The target is a carrier domain-containing protein from Actinomycetes.

Target sequence: MTTSDIASLTQDDLTAWCRQAVAELLEIPVADVDPAADFDRLGLDSALAVSLLIDIEERYGVDLPPEALFENPTLNAVSAYLHTAIQQQRGQ

Starting nanobody, numbered sequentially along the chain: QVQLVESGGGLVQPGGSLRLSCAASGFTFGIKVLGWFRQDPGKEREFVAALFPDKGLTAYADSVKGRFTISRDNAKNTLYLQMNNPKPEDTAVYYCARALGYRRFLKPEAYDYWGQGTQVTVSS

The predicted pose of the binder on its target:
Amino acid sequence: MTTSDIASLTQDDLTAWCRQAVAELLEIPVADVDPAADFDRLGLDSALAVSLLIDIEERYGVDLPPEALFENPTLNAVSAYLHTAIQQQRGQ
Amino acid sequence: QVQLVESGGGLVQPGGSLRLSCAASGFTFGIKVLGWFRQDPGKEREFVAALFPDKGLTAYADSVKGRFTISRDNAKNTLYLQMNNPKPEDTAVYYCARALGYRRFLKPEAYDYWGQGTQVTVSS
């Protein structure tokens, strides 16, 4: 994915990708990954959250603080945060 | 050649402490993801902790979080695992390992070089 393609992503695009990534980490169907649920309820422990953070940074070429997923503990919250971070770091 | 050599294993009492060391050579130490795994006989290797080269990021298995601390000394090319308040279920052979990259660091398959291991036994 190129830098200009990343800058055009919507929050819905980010939610869809992150939802798939969580499904793979948890080894569950993507349909079972509720984007409004707290990560604790989904079974995303702290080590898996670090793995998700790393996957996000690699996918989107952003630099996120280590606490980003702790402070934004649902996929909807992460996607909104990530959308802002992408606009600030990769485009505008 | 990449080499990883664990030391510091042994017998420890529950509630005590033990520090494992992993002496590394043959690569630029401070730029790779390094981890600790452990293994009981007949079982697969289990993730314990990982240390990432930037941000000071660390990850811990929930079973050890708050009790174990991963750290490094770049001047000595040595990775550490400080084991505080060990429990009998922490008894295992402990391995240090170097990852190919950042992704899938929870899986043993992400690691291309392994030490020979050091036994830790927590008395029951």

All structures and binding outcomes below were predicted by a model, and none was measured.

The first mutant was Phe52Met/Leu57Val/Leu106Ile. In the parent, Phe52 touched the target's Val50 and Ile54, Leu57 its Val50 and Pro66, and Leu106 its Ala47 and Leu48. The mutant was inferior by the score and could not be placed reliably on the target. Reshaping three hydrophobic contacts probably spoiled the fit, though no single substitution could be blamed.

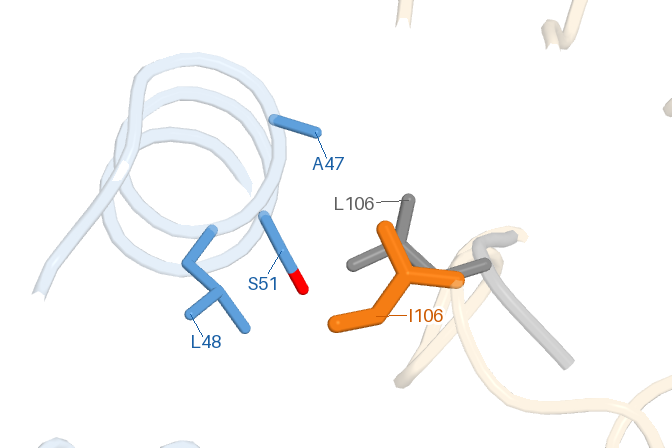
Leu106Ile near the target's Ala47, Leu48 and Ser51, with the old side chain gray, the new one orange and target residues blue. In every panel, a dashed line is a polar contact in that particular model; the description keeps to bonds found in a majority of the models.

Leu57Ile changed only the CDR2 leucine lying against the target's Val50 and Pro66. It scored as inferior, and its binding mode was uncertain. Isoleucine branches closer to the backbone, which may have fitted less well in this parent.

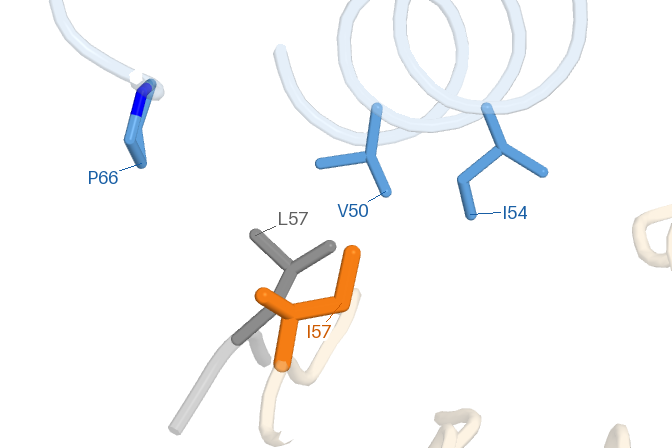
Leu57Ile beside the target's Val50, Ile54 and Pro66.

In CDR3, Tyr102Leu replaced a ring that rested on the target's Ile54. The score rated it inferior to the parent, and no dependable complex emerged. Perhaps leucine was too short, or too nonpolar for a spot near the target's Glu58.

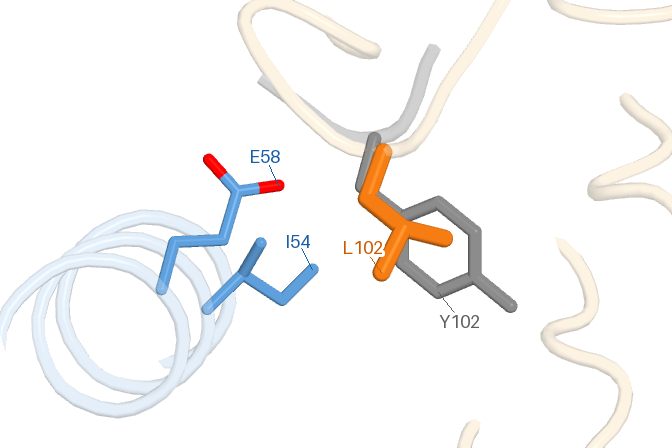
Tyr102Leu with the target's Ile54 and Glu58.

Phe105Tyr added a hydroxyl to the CDR3 ring that covered the target's Val50, Ser51 and Ile54. This was far inferior by the score, with no trustworthy placement. Burying a hydroxyl against a mostly hydrophobic surface would cost both space and hydration.

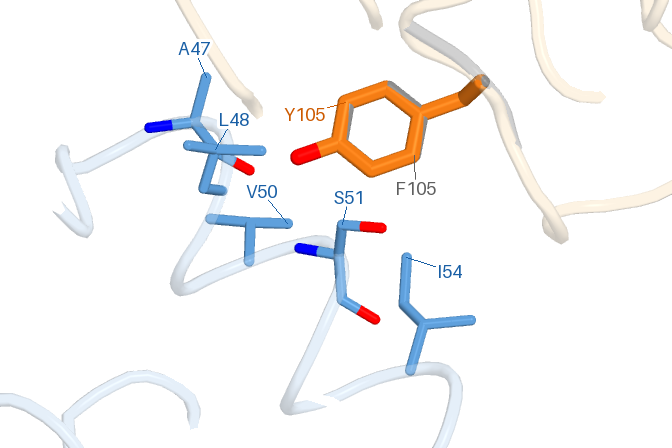
Phe105Tyr, overlaid on the parent's pose, among the target's Ala47, Val50, Ser51 and Ile54.

Phe105His put a smaller, more polar ring over the same three target residues. It too scored as far inferior, and the model could not settle on a complex. Aromatic character alone was apparently insufficient on this greasy patch.

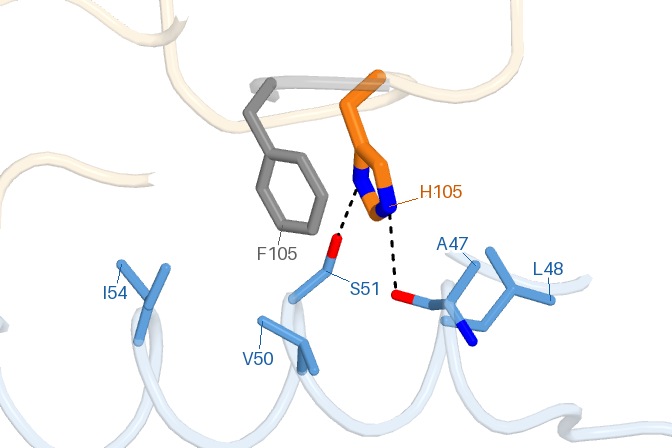
Phe105His near the target's Val50, Ser51 and Ile54.

Glu109Ser altered a CDR3 residue with no consistent contact to the target. By the score it was superior, and it became the parent. Serine made no regular contact either, so contacts did not explain the gain. Removing a negative charge may have eased repulsion from this acidic target.

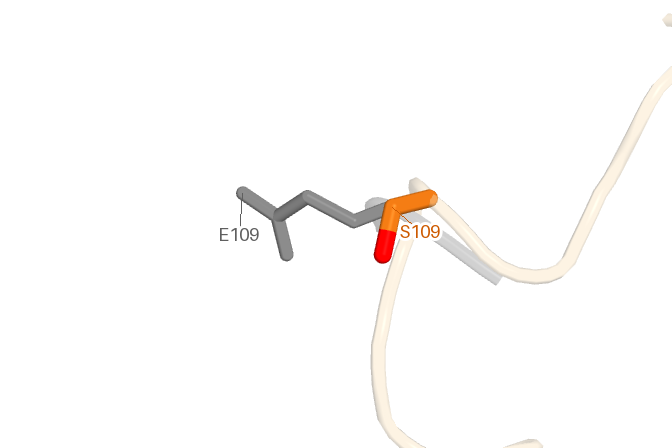
Glu109Ser, with no target residue close enough to show.

Phe105Met offered the target's Val50, Ser51 and Ile54 a flexible hydrophobic chain in place of the ring. The result was far inferior by the score, without a reliable pose. Taken with tyrosine and histidine, this suggested that the site needed a side chain both flat and nonpolar.

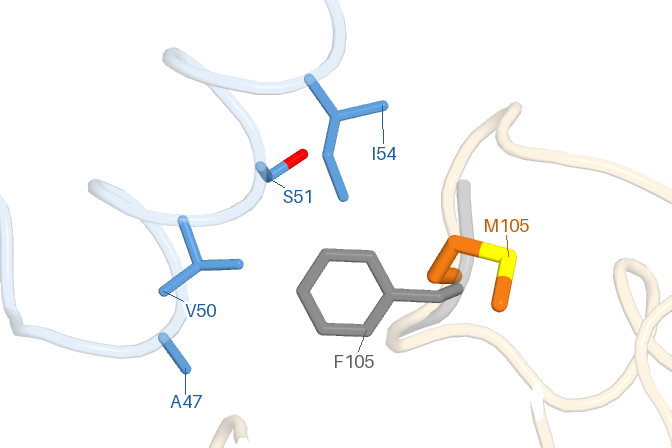
Phe105Met, superimposed on the parent's pose, by the target's Val50, Ser51 and Ile54.

Ala59Arg enlarged a small CDR2 residue that touched the target's Val50. The score put it far inferior to the parent, and its position on the target was unresolved. A long, charged side chain probably had no room in this close hydrophobic contact.

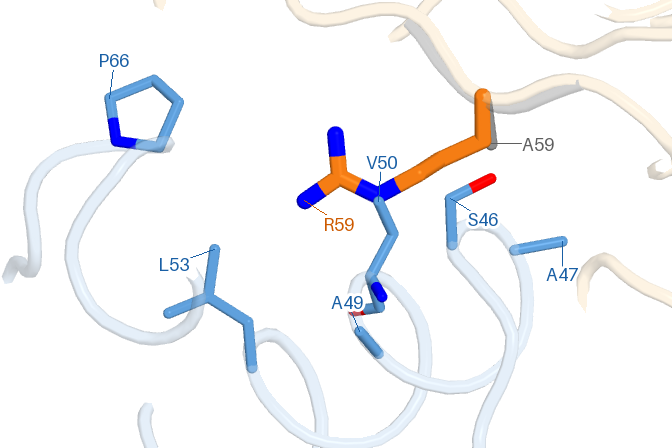
Ala59Arg, laid onto the parent's pose, near the target's Ser46, Val50, Leu53 and Pro66.

Leu57Pro returned to the leucine touching the target's Val50 and Pro66. It came out far inferior by the score and gave no credible complex. Proline has less reach and constrains the backbone, so it may have distorted CDR2.

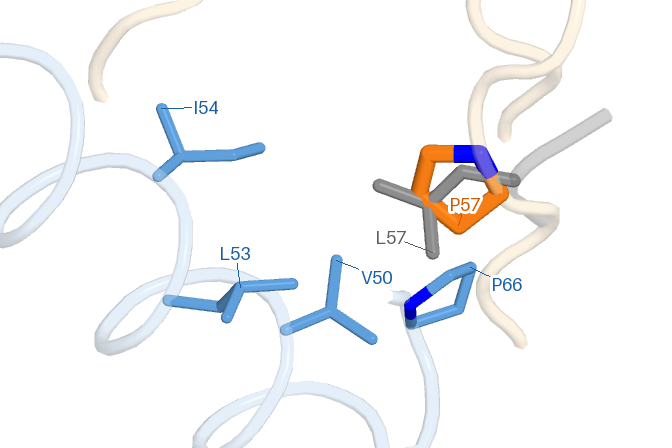
Leu57Pro, placed in the parent's pose, with the target's Val50, Ile54 and Pro66.

Tyr102Phe/Arg103Met/Leu106Phe changed three CDR3 residues. Tyr102 had touched the target's Ile54, Arg103 had formed salt bridges with its Asp55 and Glu58, and Leu106 had sat against its Ala47 and Leu48. The combination scored as far inferior and could not be positioned with confidence. Losing the charge at 103 or crowding at 106 could have been responsible, but neither was tested alone.

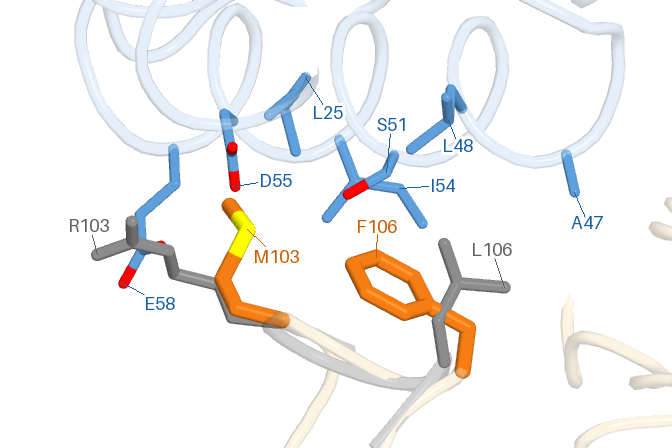
Arg103Met and Leu106Phe, overlaid on the parent's pose, near the target's Ala47, Leu48, Asp55 and Glu58.

Lys55Tyr replaced a CDR2 lysine that made salt bridges to the target's Glu57 and Asp63 and a hydrogen bond to the backbone of its Leu64. By the score this was far inferior, again with an uncertain pose. A neutral ring cannot form those salt bridges, which probably helped anchor the loop.

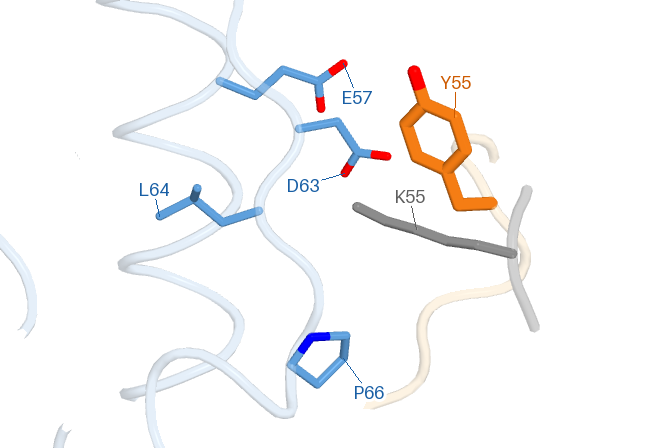
Lys55Tyr facing the target's Glu57, Asp63 and Leu64.

Tyr102Arg put a positive charge where the tyrosine had leaned on the target's Ile54. The mutant was far superior by the score and took over as parent. Arginine kept the Ile54 contact and added salt bridges to the target's Glu57 and Glu58. Its long stem could apparently cover the hydrophobic residue while its tip reached the acids, a pairing that neither tyrosine nor leucine could offer.

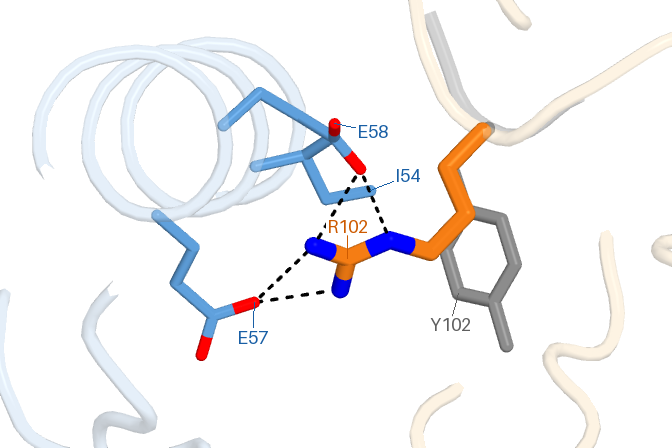
Tyr102Arg with the target's Ile54, Glu57 and Glu58.

Thr28Ile changed a CDR1 residue that had no persistent target contact. It was about level with the parent by the score and was not kept. Isoleucine also stayed clear of the target, which probably explained the indifference.

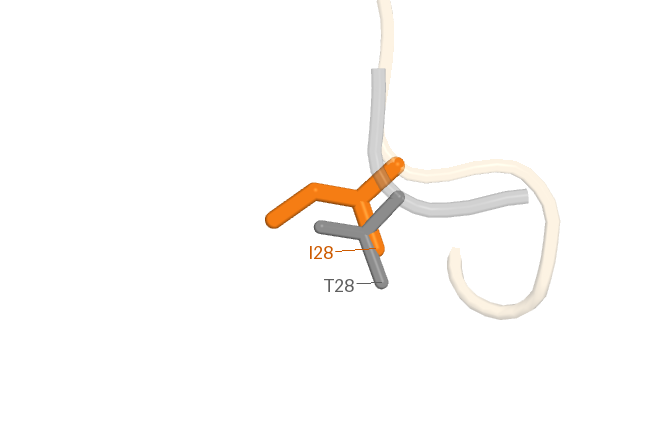
Thr28Ile, with no target residue near enough to draw.

Phe29Pro/Leu57Ile/Arg104His spanned all three CDRs. Phe29 and Arg104 had no regular target contacts, while Leu57 in this parent touched the target's Val50, Ile54 and Pro66. The score ranked the mutant superior, and all three substitutions were carried forward. Pro29 and His104 made no lasting contacts, and Ile57 kept only Pro66. The binder's Lys55 gained packing against the target's Glu57, while its Lys65 lost packing against the target's Ser46 and its Phe105 against Ile54.

These contacts did not readily explain the gain, and no single substitution could be credited. Leu57Ile alone had been inferior in the starting design, so its effect may have depended on context or been outweighed here.

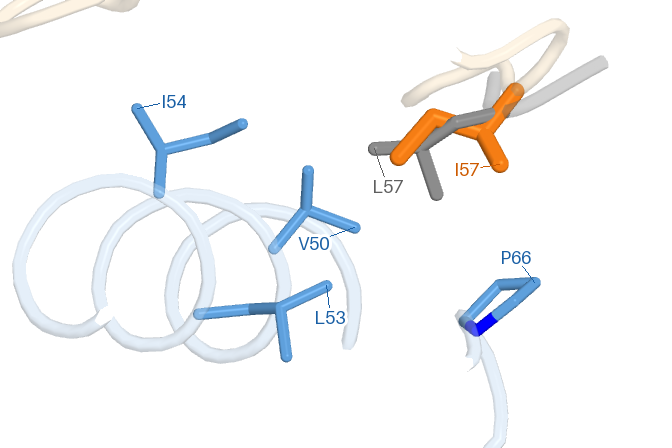
Leu57Ile near the target's Val50, Leu53, Ile54 and Pro66.

Phe52Gly removed the CDR2 ring that sat on the target's Val50 and Ile54. It proved far inferior by the score. Glycine had no stable contact, and although the binder's Ile57 picked up the target's Ile54, the binder's Lys55 lost its packing on Glu57, its salt bridge to Asp63 and its hydrogen bond to Leu64. The ring therefore seemed both to cover the hydrophobic patch and to hold CDR2 in position.

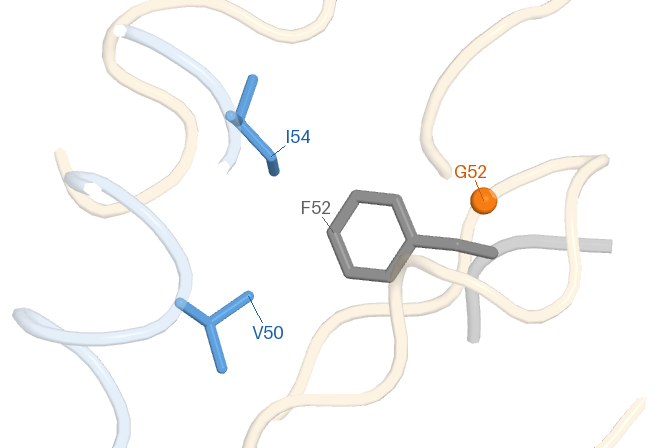
Phe52Gly beside the target's Val50 and Ile54.

Next came Thr58Lys/Arg103Tyr/Leu106Met. Thr58 only grazed the target's Val50, Arg103 formed a salt bridge with its Asp55 and lay against its Glu58, and Leu106 touched its Ala47 and Leu48. The score marked this mutant far inferior. Lys58 and Met106 kept their predecessors' contacts, and the binder's Phe105 regained the target's Ile54. Tyr103 touched Asp55 and Glu58 but could not form a salt bridge. That loss was the likeliest cause, although the substitutions were not separated.

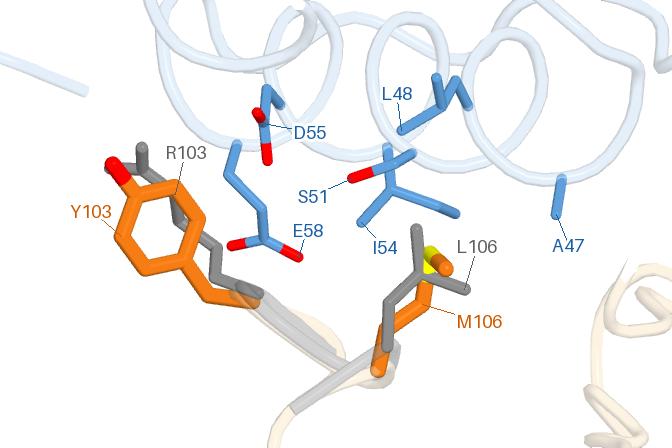
Arg103Tyr and Leu106Met with the target's Ala47, Leu48, Asp55 and Glu58.

Leu106Pro changed the leucine resting on the target's Ala47 and Leu48. It was far inferior to the parent by the score. Proline touched Ala47 and Ser51 but no longer Leu48. The binder's Phe47 and Phe105 gained contacts with the target's Ala47 and Ile54, respectively, yet the binder's Lys55 lost its packing on Glu57 and its bonds to Asp63 and Leu64. The short, rigid residue may have shifted the whole binder, disturbing CDR2 as well.

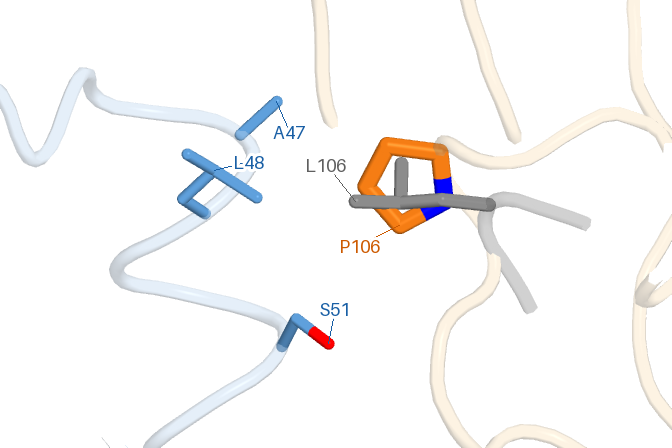
Leu106Pro by the target's Ala47, Leu48 and Ser51.

The best design overall carried Phe29Pro/Leu57Ile/Tyr102Arg/Arg104His/Glu109Ser. It was far superior to the starting nanobody by the score, and its interface was predicted with confidence.

Final sequence: QVQLVESGGGLVQPGGSLRLSCAASGFTPGIKVLGWFRQDPGKEREFVAALFPDKGITAYADSVKGRFTISRDNAKNTLYLQMNNPKPEDTAVYYCARALGRRHFLKPSAYDYWGQGTQVTVSS

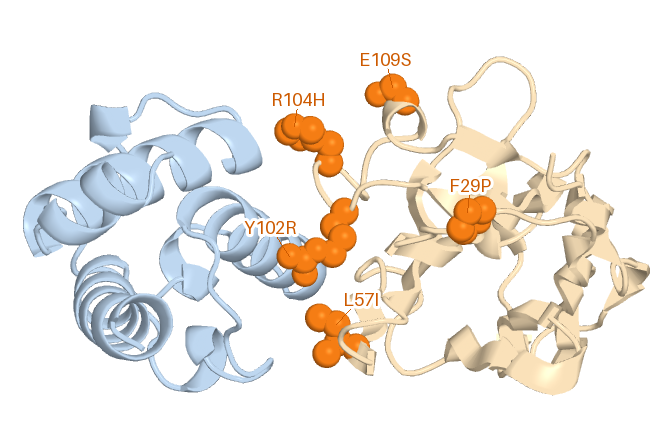
The final complex, with the target pale blue, the binder pale orange and the side chains that differ from the start as orange spheres.

For this target, the predictions favored a closely fitted hydrophobic center with positive charges around it. In the center, that meant binder phenylalanines at 52 and 105 over the target's Val50 and its neighbors, a small alanine at 59, leucine at 106 against the target's Ala47 and Leu48, and leucine or, depending on context, isoleucine at 57 against its Pro66. Around the edge, they favored the binder's Lys55 for the target's Glu57, Asp63 and Leu64 backbone, Arg102 for its Ile54, Glu57 and Glu58, and Arg103 for its Asp55. A neutral serine was also preferred to glutamate at binder position 109.

The predictions argued against polar or flexible replacements for the binder's Phe105, stripping the side chain from 52, arginine at 59, proline at 57 or 106, and giving up the charge at 55 or, less certainly, 103. Added positive charge was favored where it could reach the target's acids while leaving the hydrophobic fit intact.